Target, a bacterial methylated-DNA--protein-cysteine methyltransferase: MRFADKVRRVVSRIPKGKTMTYKEVAARAGNPKAARAVGAIMRANRDPKTVPCHRVVRSDGALGGYSRGGKAVKKRLLTKEGALR

Starting design, a 74-residue minibinder: GEEEEEEELNLSDRTLIRLIIINLYIMRSSKNPEIADEAANKFIEYYTQLVERKGQDKADELLEIAEKIADKLA

Computed backbone of the complex, before any changes:
Amino acid sequence: MRFADKVRRVVSRIPKGKTMTYKEVAARAGNPKAARAVGAIMRANRDPKTVPCHRVVRSDGALGGYSRGGKAVKKRLLTKEGALR
Amino acid sequence: GEEEEEEELNLSDRTLIRLIIINLYIMRSSKNPEIADEAANKFIEYYTQLVERKGQDKADELLEIAEKIADKLA
């Protein structure tokens, strides 16, 4: 299975109300040093229902980007899901 | 000093960065999912080579720049 497919699989398993860091996704996908590459794959994601990329955040606590409306939309989705206060 | 070495990229490094930019653009903009998936795999291959050549920190700096360039092409 190719790395990008492994990334999508890892992200698809993040439950509503939970998050995972780009670094943790990279490690679970088999390349722990590829956190920024995970970010690039998430930005190209075309199926947010199956692959909820808004649930992937930075390890420093920042949200990171979100191609489907930016940080504001990402924050609102995570808050609605109970992952943020 | 070290600033001069960090600012200069050889031709092979520039080629990798250009290939990364092109594939980032294709994976984000292509309407054909097979072409987009192929570009994602090529991006990973070239990014991995850039990490091997320049180290993780420098490769990630260059990737951030490449992503900004790819954004402007879209």

The site combines a nonpolar patch on the target's helices (Phe3, Ala37, Ala40, Ile41 and Ala44) with the basic side chains of Arg2, Arg8, Lys33, Arg36, Arg43 and Arg46. The binder meets it with three helices. All structures and outcomes here are computed predictions, and none is measured in a laboratory. Each candidate is made from and compared with the current lead, initially the starting design.

## Candidate 1

Q: Asp37, on binder helix 2, forms a salt bridge with target Arg8. What does Asp37Asn do?

A: This candidate is expected to be a weaker binder. Asn37 still hydrogen-bonds to Arg8 and is similar in size, so the missing charge is the likely cost.

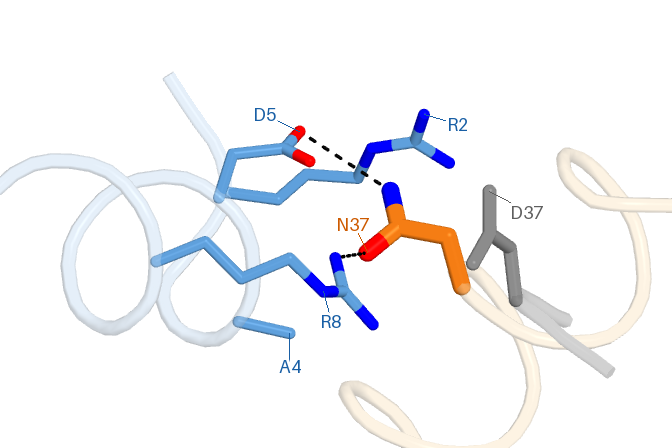
Asp37Asn, with the old side chain in gray, the new one in orange and target Arg2, Ala4, Asp5 and Arg8 in blue. Each close-up shows one of several predicted models, with close polar atoms joined by dashes; a bond that most other predictions lack is treated as absent in the text.

## Candidate 2

Q: Phe43, on binder helix 2, rests against target Ala37 and Ala40. What follows when Phe43Tyr adds a hydroxyl?

A: A much weaker binder is expected. No reliable pose emerges, but burying a polar group against two alanines is plausibly unfavorable.

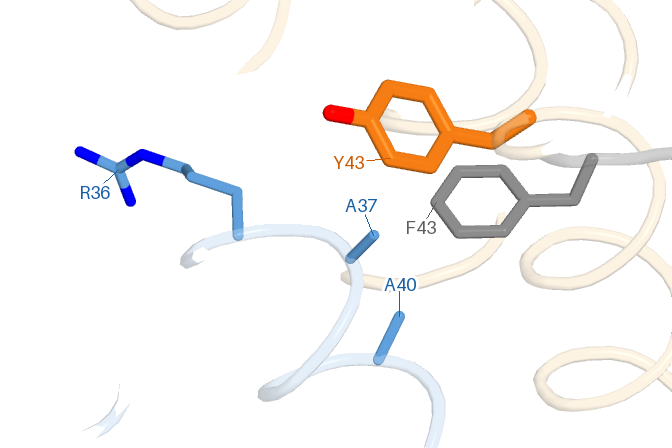
Phe43Tyr beside target Arg36, Ala37 and Ala40.

## Candidate 3

Q: Binder loop residue Ser30 grazes target Arg46, Ala40 on helix 2 grazes target Ala4, and Glu67 on helix 3 just reaches target Ala40 and Arg43. How do Ser30Glu, Ala40Met and Glu67Tyr fare together?

A: The combination is expected to be a weaker binder. Its placement is uncertain. All three side chains grow, so crowding is possible, but none can be singled out.

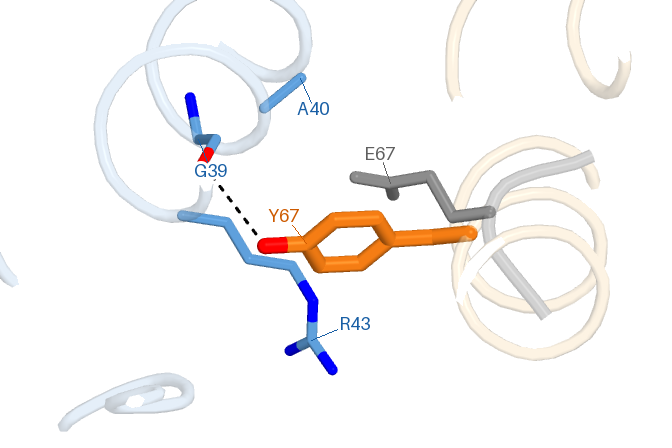
Glu67Tyr with target Gly39, Ala40 and Arg43.

## Candidate 4

Q: Binder Leu24, on helix 1, and Glu67 both skim target Ala40, while Asp37 pairs with target Arg8. What comes of Leu24Lys, Asp37Asn and Glu67Asp?

A: The prediction is a much weaker binder, with no dependable pose. Asp37Asn is unfavorable alone, and the larger drop suggests a further cost, perhaps from lysine's charge near the nonpolar patch.

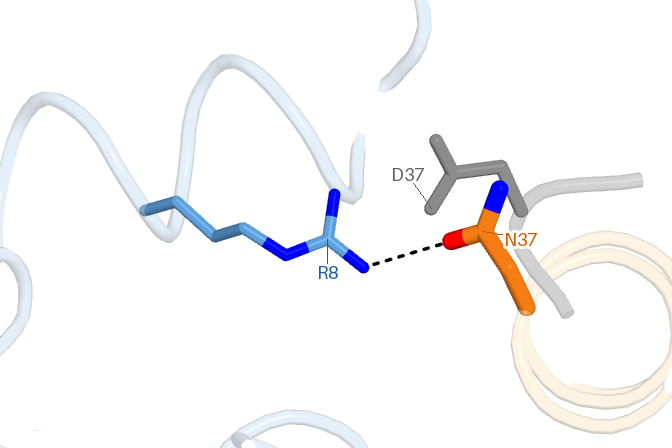
Asp37Asn facing target Arg8.

## Candidate 5

Q: Glu64, on binder helix 3, makes a salt bridge with target Arg36. What is the effect of Glu64Phe?

A: Predicted binding is about the same, and the substitution is not kept. The ring lies against Arg36, so packing may compensate, or the salt bridge may contribute little.

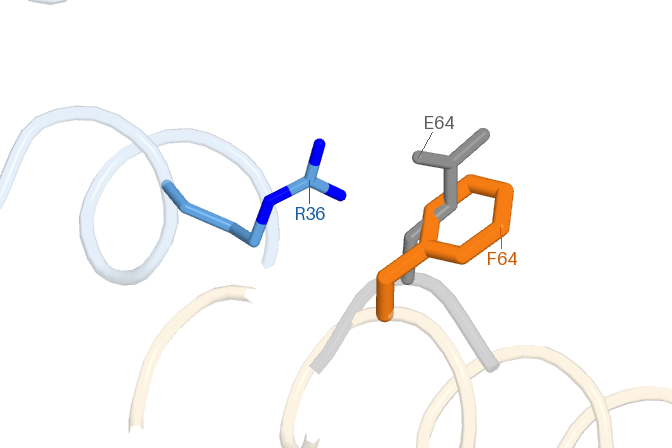
Glu64Phe next to target Arg36.

## Candidate 6

Q: Arg28, on binder helix 1, sits near the like charge of target Arg43 and makes a backbone hydrogen bond to target Arg46. Does Arg28His change anything?

A: An equally strong binder is expected, so Arg28 stays. His28 keeps that bond, adds one to the backbone of target Ala40, and touches target Arg43 and Ala44. Extra contacts need not improve a design.

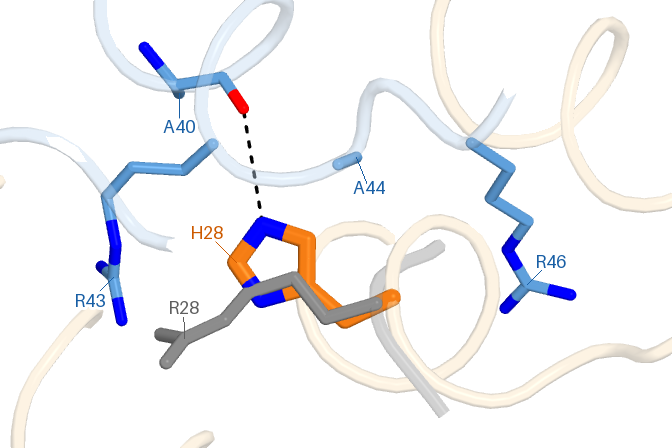
Arg28His among target Ala40, Arg43, Ala44 and Arg46.

## Candidate 7

Q: Binder Asn41 and Ile44, on helix 2, touch target Arg2 and Phe3 respectively, and Leu63, on helix 3, touches target Arg36. What happens with Asn41Tyr, Ile44Phe and Leu63Trp?

A: This is expected to be a much weaker binder. It cannot be placed with confidence. Three new aromatic side chains may overfill the interface, though their separate effects are unknown.

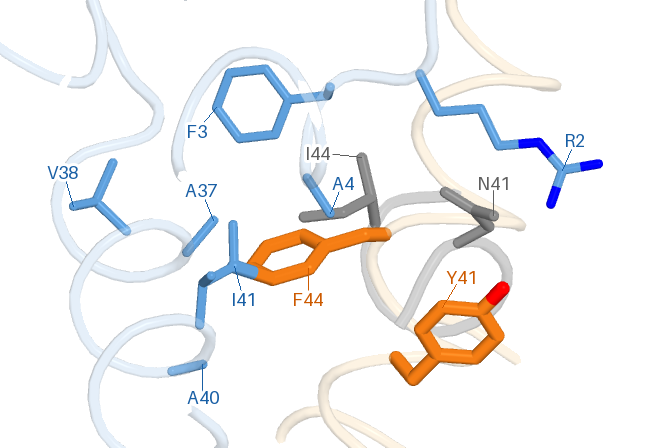
Ile44Phe and Asn41Tyr near target Arg2, Phe3, Ala4, Ala37 and Ile41.

## Candidate 8

Q: Binder Glu67 makes only glancing contact with target Ala40 and Arg43. How does Glu67Met fare?

A: A stronger binder is expected, and it becomes the current lead. Met67 settles against target Ala40, and binder Glu64 gains packing with target Arg36. A flexible nonpolar chain probably suits alanine's methyl group better than a carboxylate does.

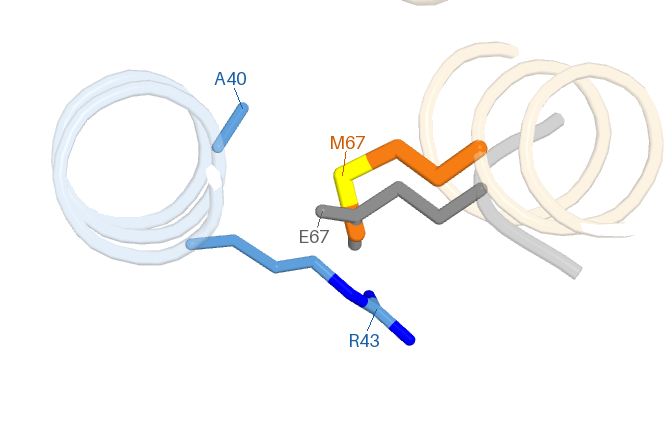
Glu67Met beside target Ala40 and Arg43.

## Candidate 9

Q: Binder Leu24 skims target Ala40, while Asn41 and Leu63 lean on target Arg2 and Arg36 respectively. What do Leu24Val, Asn41Gln and Leu63Gln do?

A: Together they are expected to give a much weaker binder. There is no trustworthy pose to inspect. Losing the nonpolar surface of two leucines may matter, but so may the longer amide at 41.

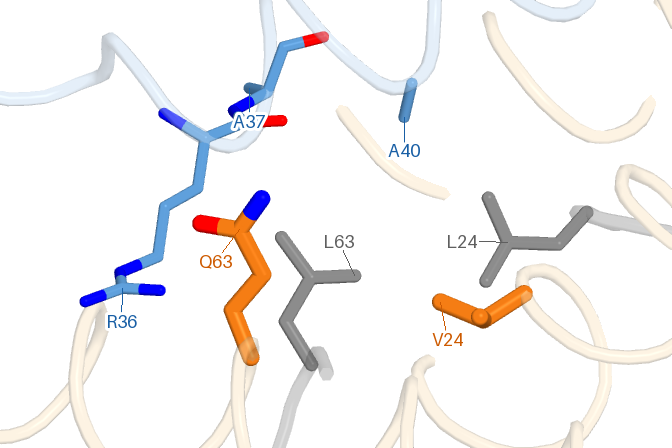
Leu63Gln and Leu24Val with target Arg36, Ala37 and Ala40.

## Candidate 10

Q: In the current lead, binder Arg28 rests on target Ala44 and keeps its backbone bond to target Arg46. What if Arg28Asp reverses its charge?

A: A much weaker binder is predicted, despite the target's nearby arginines, and its pose is unresolved. Since histidine is tolerated, aspartate may be too short or too polar to cover Ala44.

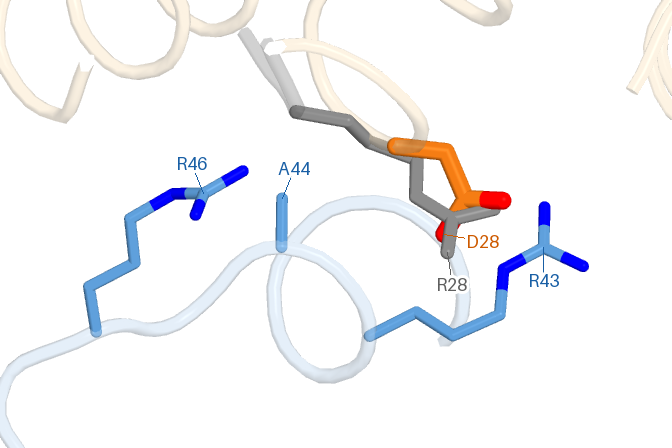
Arg28Asp near target Arg43, Ala44 and Arg46.

## Candidate 11

Q: Asp60, on binder helix 3, lies against target Arg36. What does the extra reach of Asp60Glu do?

A: The result is expected to be a weaker binder. Glu60 adds a salt bridge to Arg36, but binder Gln56 loses its packing with target Lys33. The longer chain may nudge this part of the helix out of place.

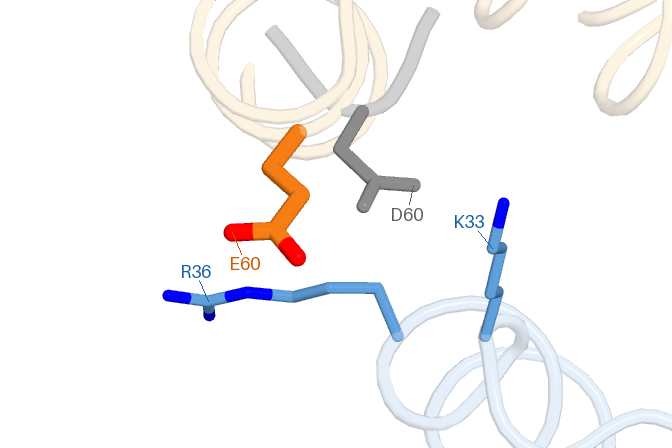
Asp60Glu with target Lys33 and Arg36.

## Candidate 12

Q: Binder Asp37 pairs with target Arg8. How does Asp37Glu compare?

A: Expected binding is essentially unchanged, and Asp37 stays. Glu37 keeps the salt bridge but approaches negatively charged target Asp5, while binder Glu64 loses its packing with target Arg36. Set beside Asp37Asn, this suggests that charge matters more here than length.

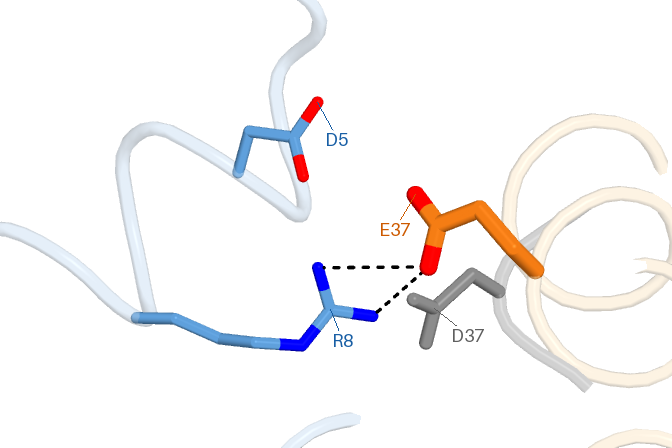
Asp37Glu beside target Asp5 and Arg8.

## Candidate 13

Q: Gln56, on binder helix 3, lies along target Lys33 and hydrogen-bonds to its backbone. What follows from Gln56Asn?

A: This candidate is expected to be a much weaker binder. Asn56 hardly reaches Lys33. It offers the same amide on a chain one carbon shorter, apparently too short for the hydrogen bond.

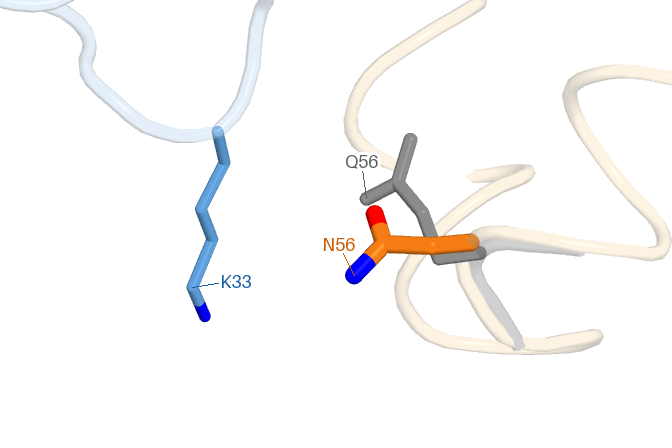
Gln56Asn at target Lys33, with the old binder overlaid on the new pose.

## Candidate 14

Q: On binder helix 2, Ala36 grazes target Arg46 and Ile44 touches target Phe3 and Ile41. Glu61, on helix 3, has no consistent target contact. What do Ala36Arg, Ile44Ala and Glu61Arg produce?

A: They are expected to give a stronger binder, and all three enter the current lead. Binder Arg36 lies against target Arg46 despite their like charges, Ala44 still touches target Phe3, and Arg61 finds no lasting partner on the target.

Binder Glu38 gains a salt bridge with target Arg2, and Asn41 now meets target Ala4 and hydrogen-bonds to its backbone. Binder Met27 and Ser30 lose backbone bonds to target Arg46. A smaller residue at 44 may let helix 2 sit closer, but no substitution can take the credit alone.

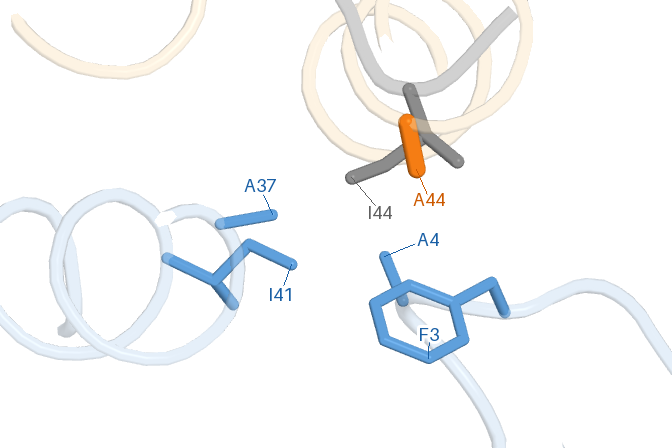
Ile44Ala among target Phe3, Ala4, Ala37 and Ile41.

## Candidate 15

Q: Glu38, on binder helix 2, now pairs with target Arg2. Does shortening it through Glu38Asp matter?

A: A comparable binder is expected, and Glu38 stays. The salt bridge survives, perhaps because the flexible arginine can adjust to either acid.

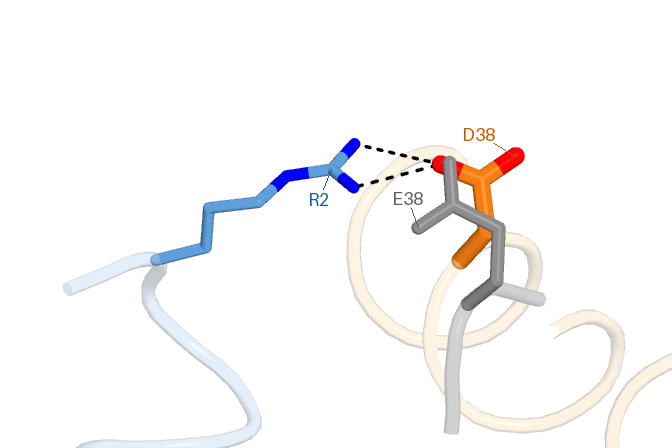
Glu38Asp facing target Arg2.

## Candidate 16

Q: Val51, on binder helix 2, makes no persistent contact with the target. What does Val51Ile do?

A: It is expected to make a stronger binder and joins the current lead. Ile51 reaches target Lys33, although binder Phe43 loses contact with target Ile41. The added carbon probably helps by meeting the nonpolar stretch of the lysine.

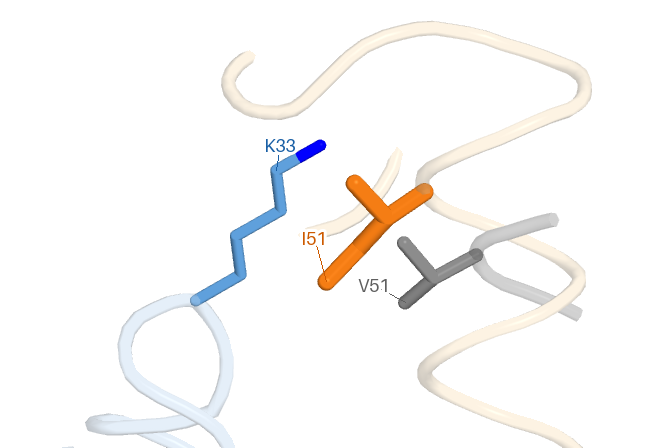
Val51Ile next to target Lys33.

## Candidate 17

Q: Binder Ala40 lightly brushes target Ala4. How does Ala40Glu fare?

A: A weaker binder is expected. Glu40 forms a salt bridge with target Arg8 and touches target Ile41, so the contacts alone do not explain the result. Partly burying a charge may cost more than the pairing returns.

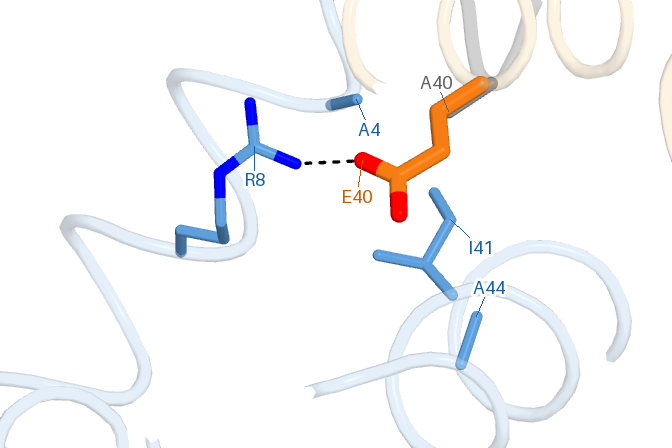
Ala40Glu with target Ala4, Arg8, Ile41 and Ala44.

## Candidate 18

Q: Binder Ala44 sits against target Phe3. What is the effect of Ala44Leu?

A: The prediction is a much weaker binder. Leu44 still touches Phe3, but binder Glu38 loses its salt bridge to target Arg2, and Asn41 loses its packing and hydrogen bond with target Ala4. These are the contacts gained in candidate 14, which supports the idea that bulk at 44 holds helix 2 away.

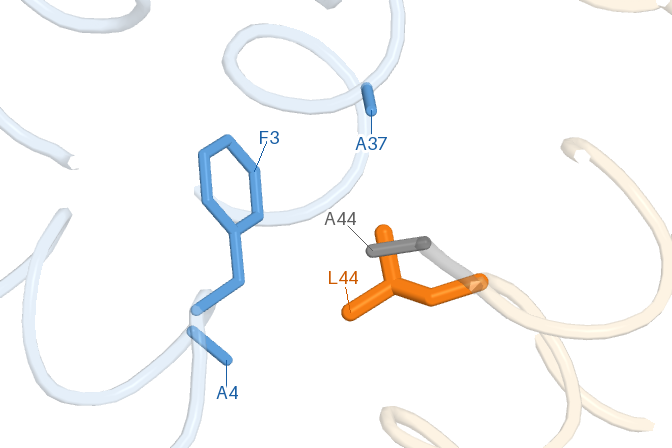
Ala44Leu beside target Phe3, Ala4 and Ala37.

## Candidate 19

Q: In the current lead, binder Arg18, on helix 1, and Glu64 have no stable target contact, while Lys42, on helix 2, grazes target Arg2. What comes of Arg18Leu, Lys42Arg and Glu64Asp?

A: A binder of similar strength is expected, and none of the three is kept. Leu18 remains unengaged, Arg42 nears the like charge of target Arg2, and Asp64 forms a salt bridge with target Arg36. These effects may cancel, or each may be small.

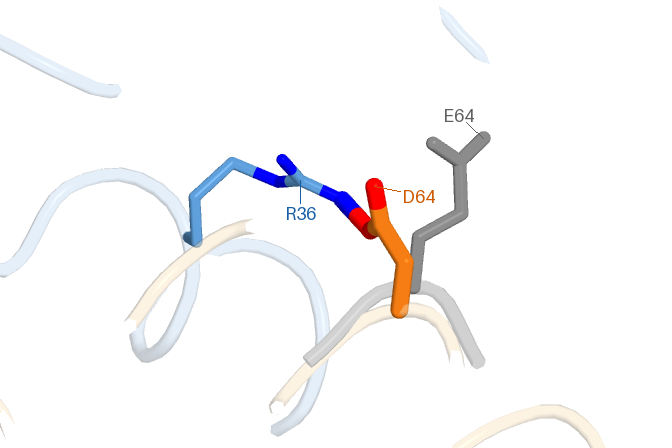
Glu64Asp near target Arg36.

## The resulting design

The best design overall is candidate 16: GEEEEEEELNLSDRTLIRLIIINLYIMRSSKNPEIRDEAANKFAEYYTQLIERKGQDKADRLLEIAMKIADKLA

It carries Ala36Arg, Ile44Ala, Val51Ile, Glu61Arg and Glu67Met. It is expected to be a much stronger binder than the starting design, and its interface is predicted with confidence.

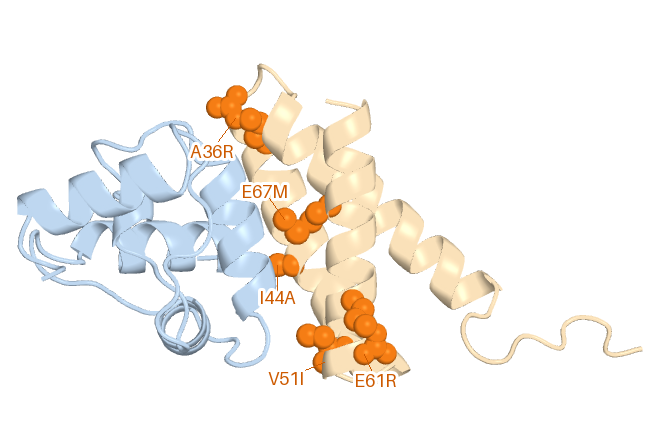
The whole final complex, with the target in pale blue, the binder in pale orange and the side chains that differ from the start as orange spheres.

The predictions favor a closely fitted nonpolar center. Binder Met27, Phe43 and Met67 gather around target Ala40, Tyr47 covers target Ala34 and Ala37, and Ile51 reaches target Lys33. A small residue at binder position 44, facing target Phe3, appears to let Asn41 bond to the target backbone.

Around that center, they favor an acid of either length at binder positions 37 and 38, opposite target Arg8 and Arg2. Length matters more on helix 3, where glutamine is preferred to asparagine at 56 and aspartate to glutamate at 60. Binder Glu45, Thr48 and Asp71 also make polar contacts, with target Arg2, Asn31 and Arg43 respectively, but their importance is untested. Binder position 64 is tolerant, and 28 accepts arginine or histidine.

In the binder, the predictions disfavor a hydroxyl on Phe43, bulk at 44, loss of charge at 37, aspartate at 28 and glutamate at 40. Even on this arginine-rich target, close fit appears to count for more than an extra salt bridge.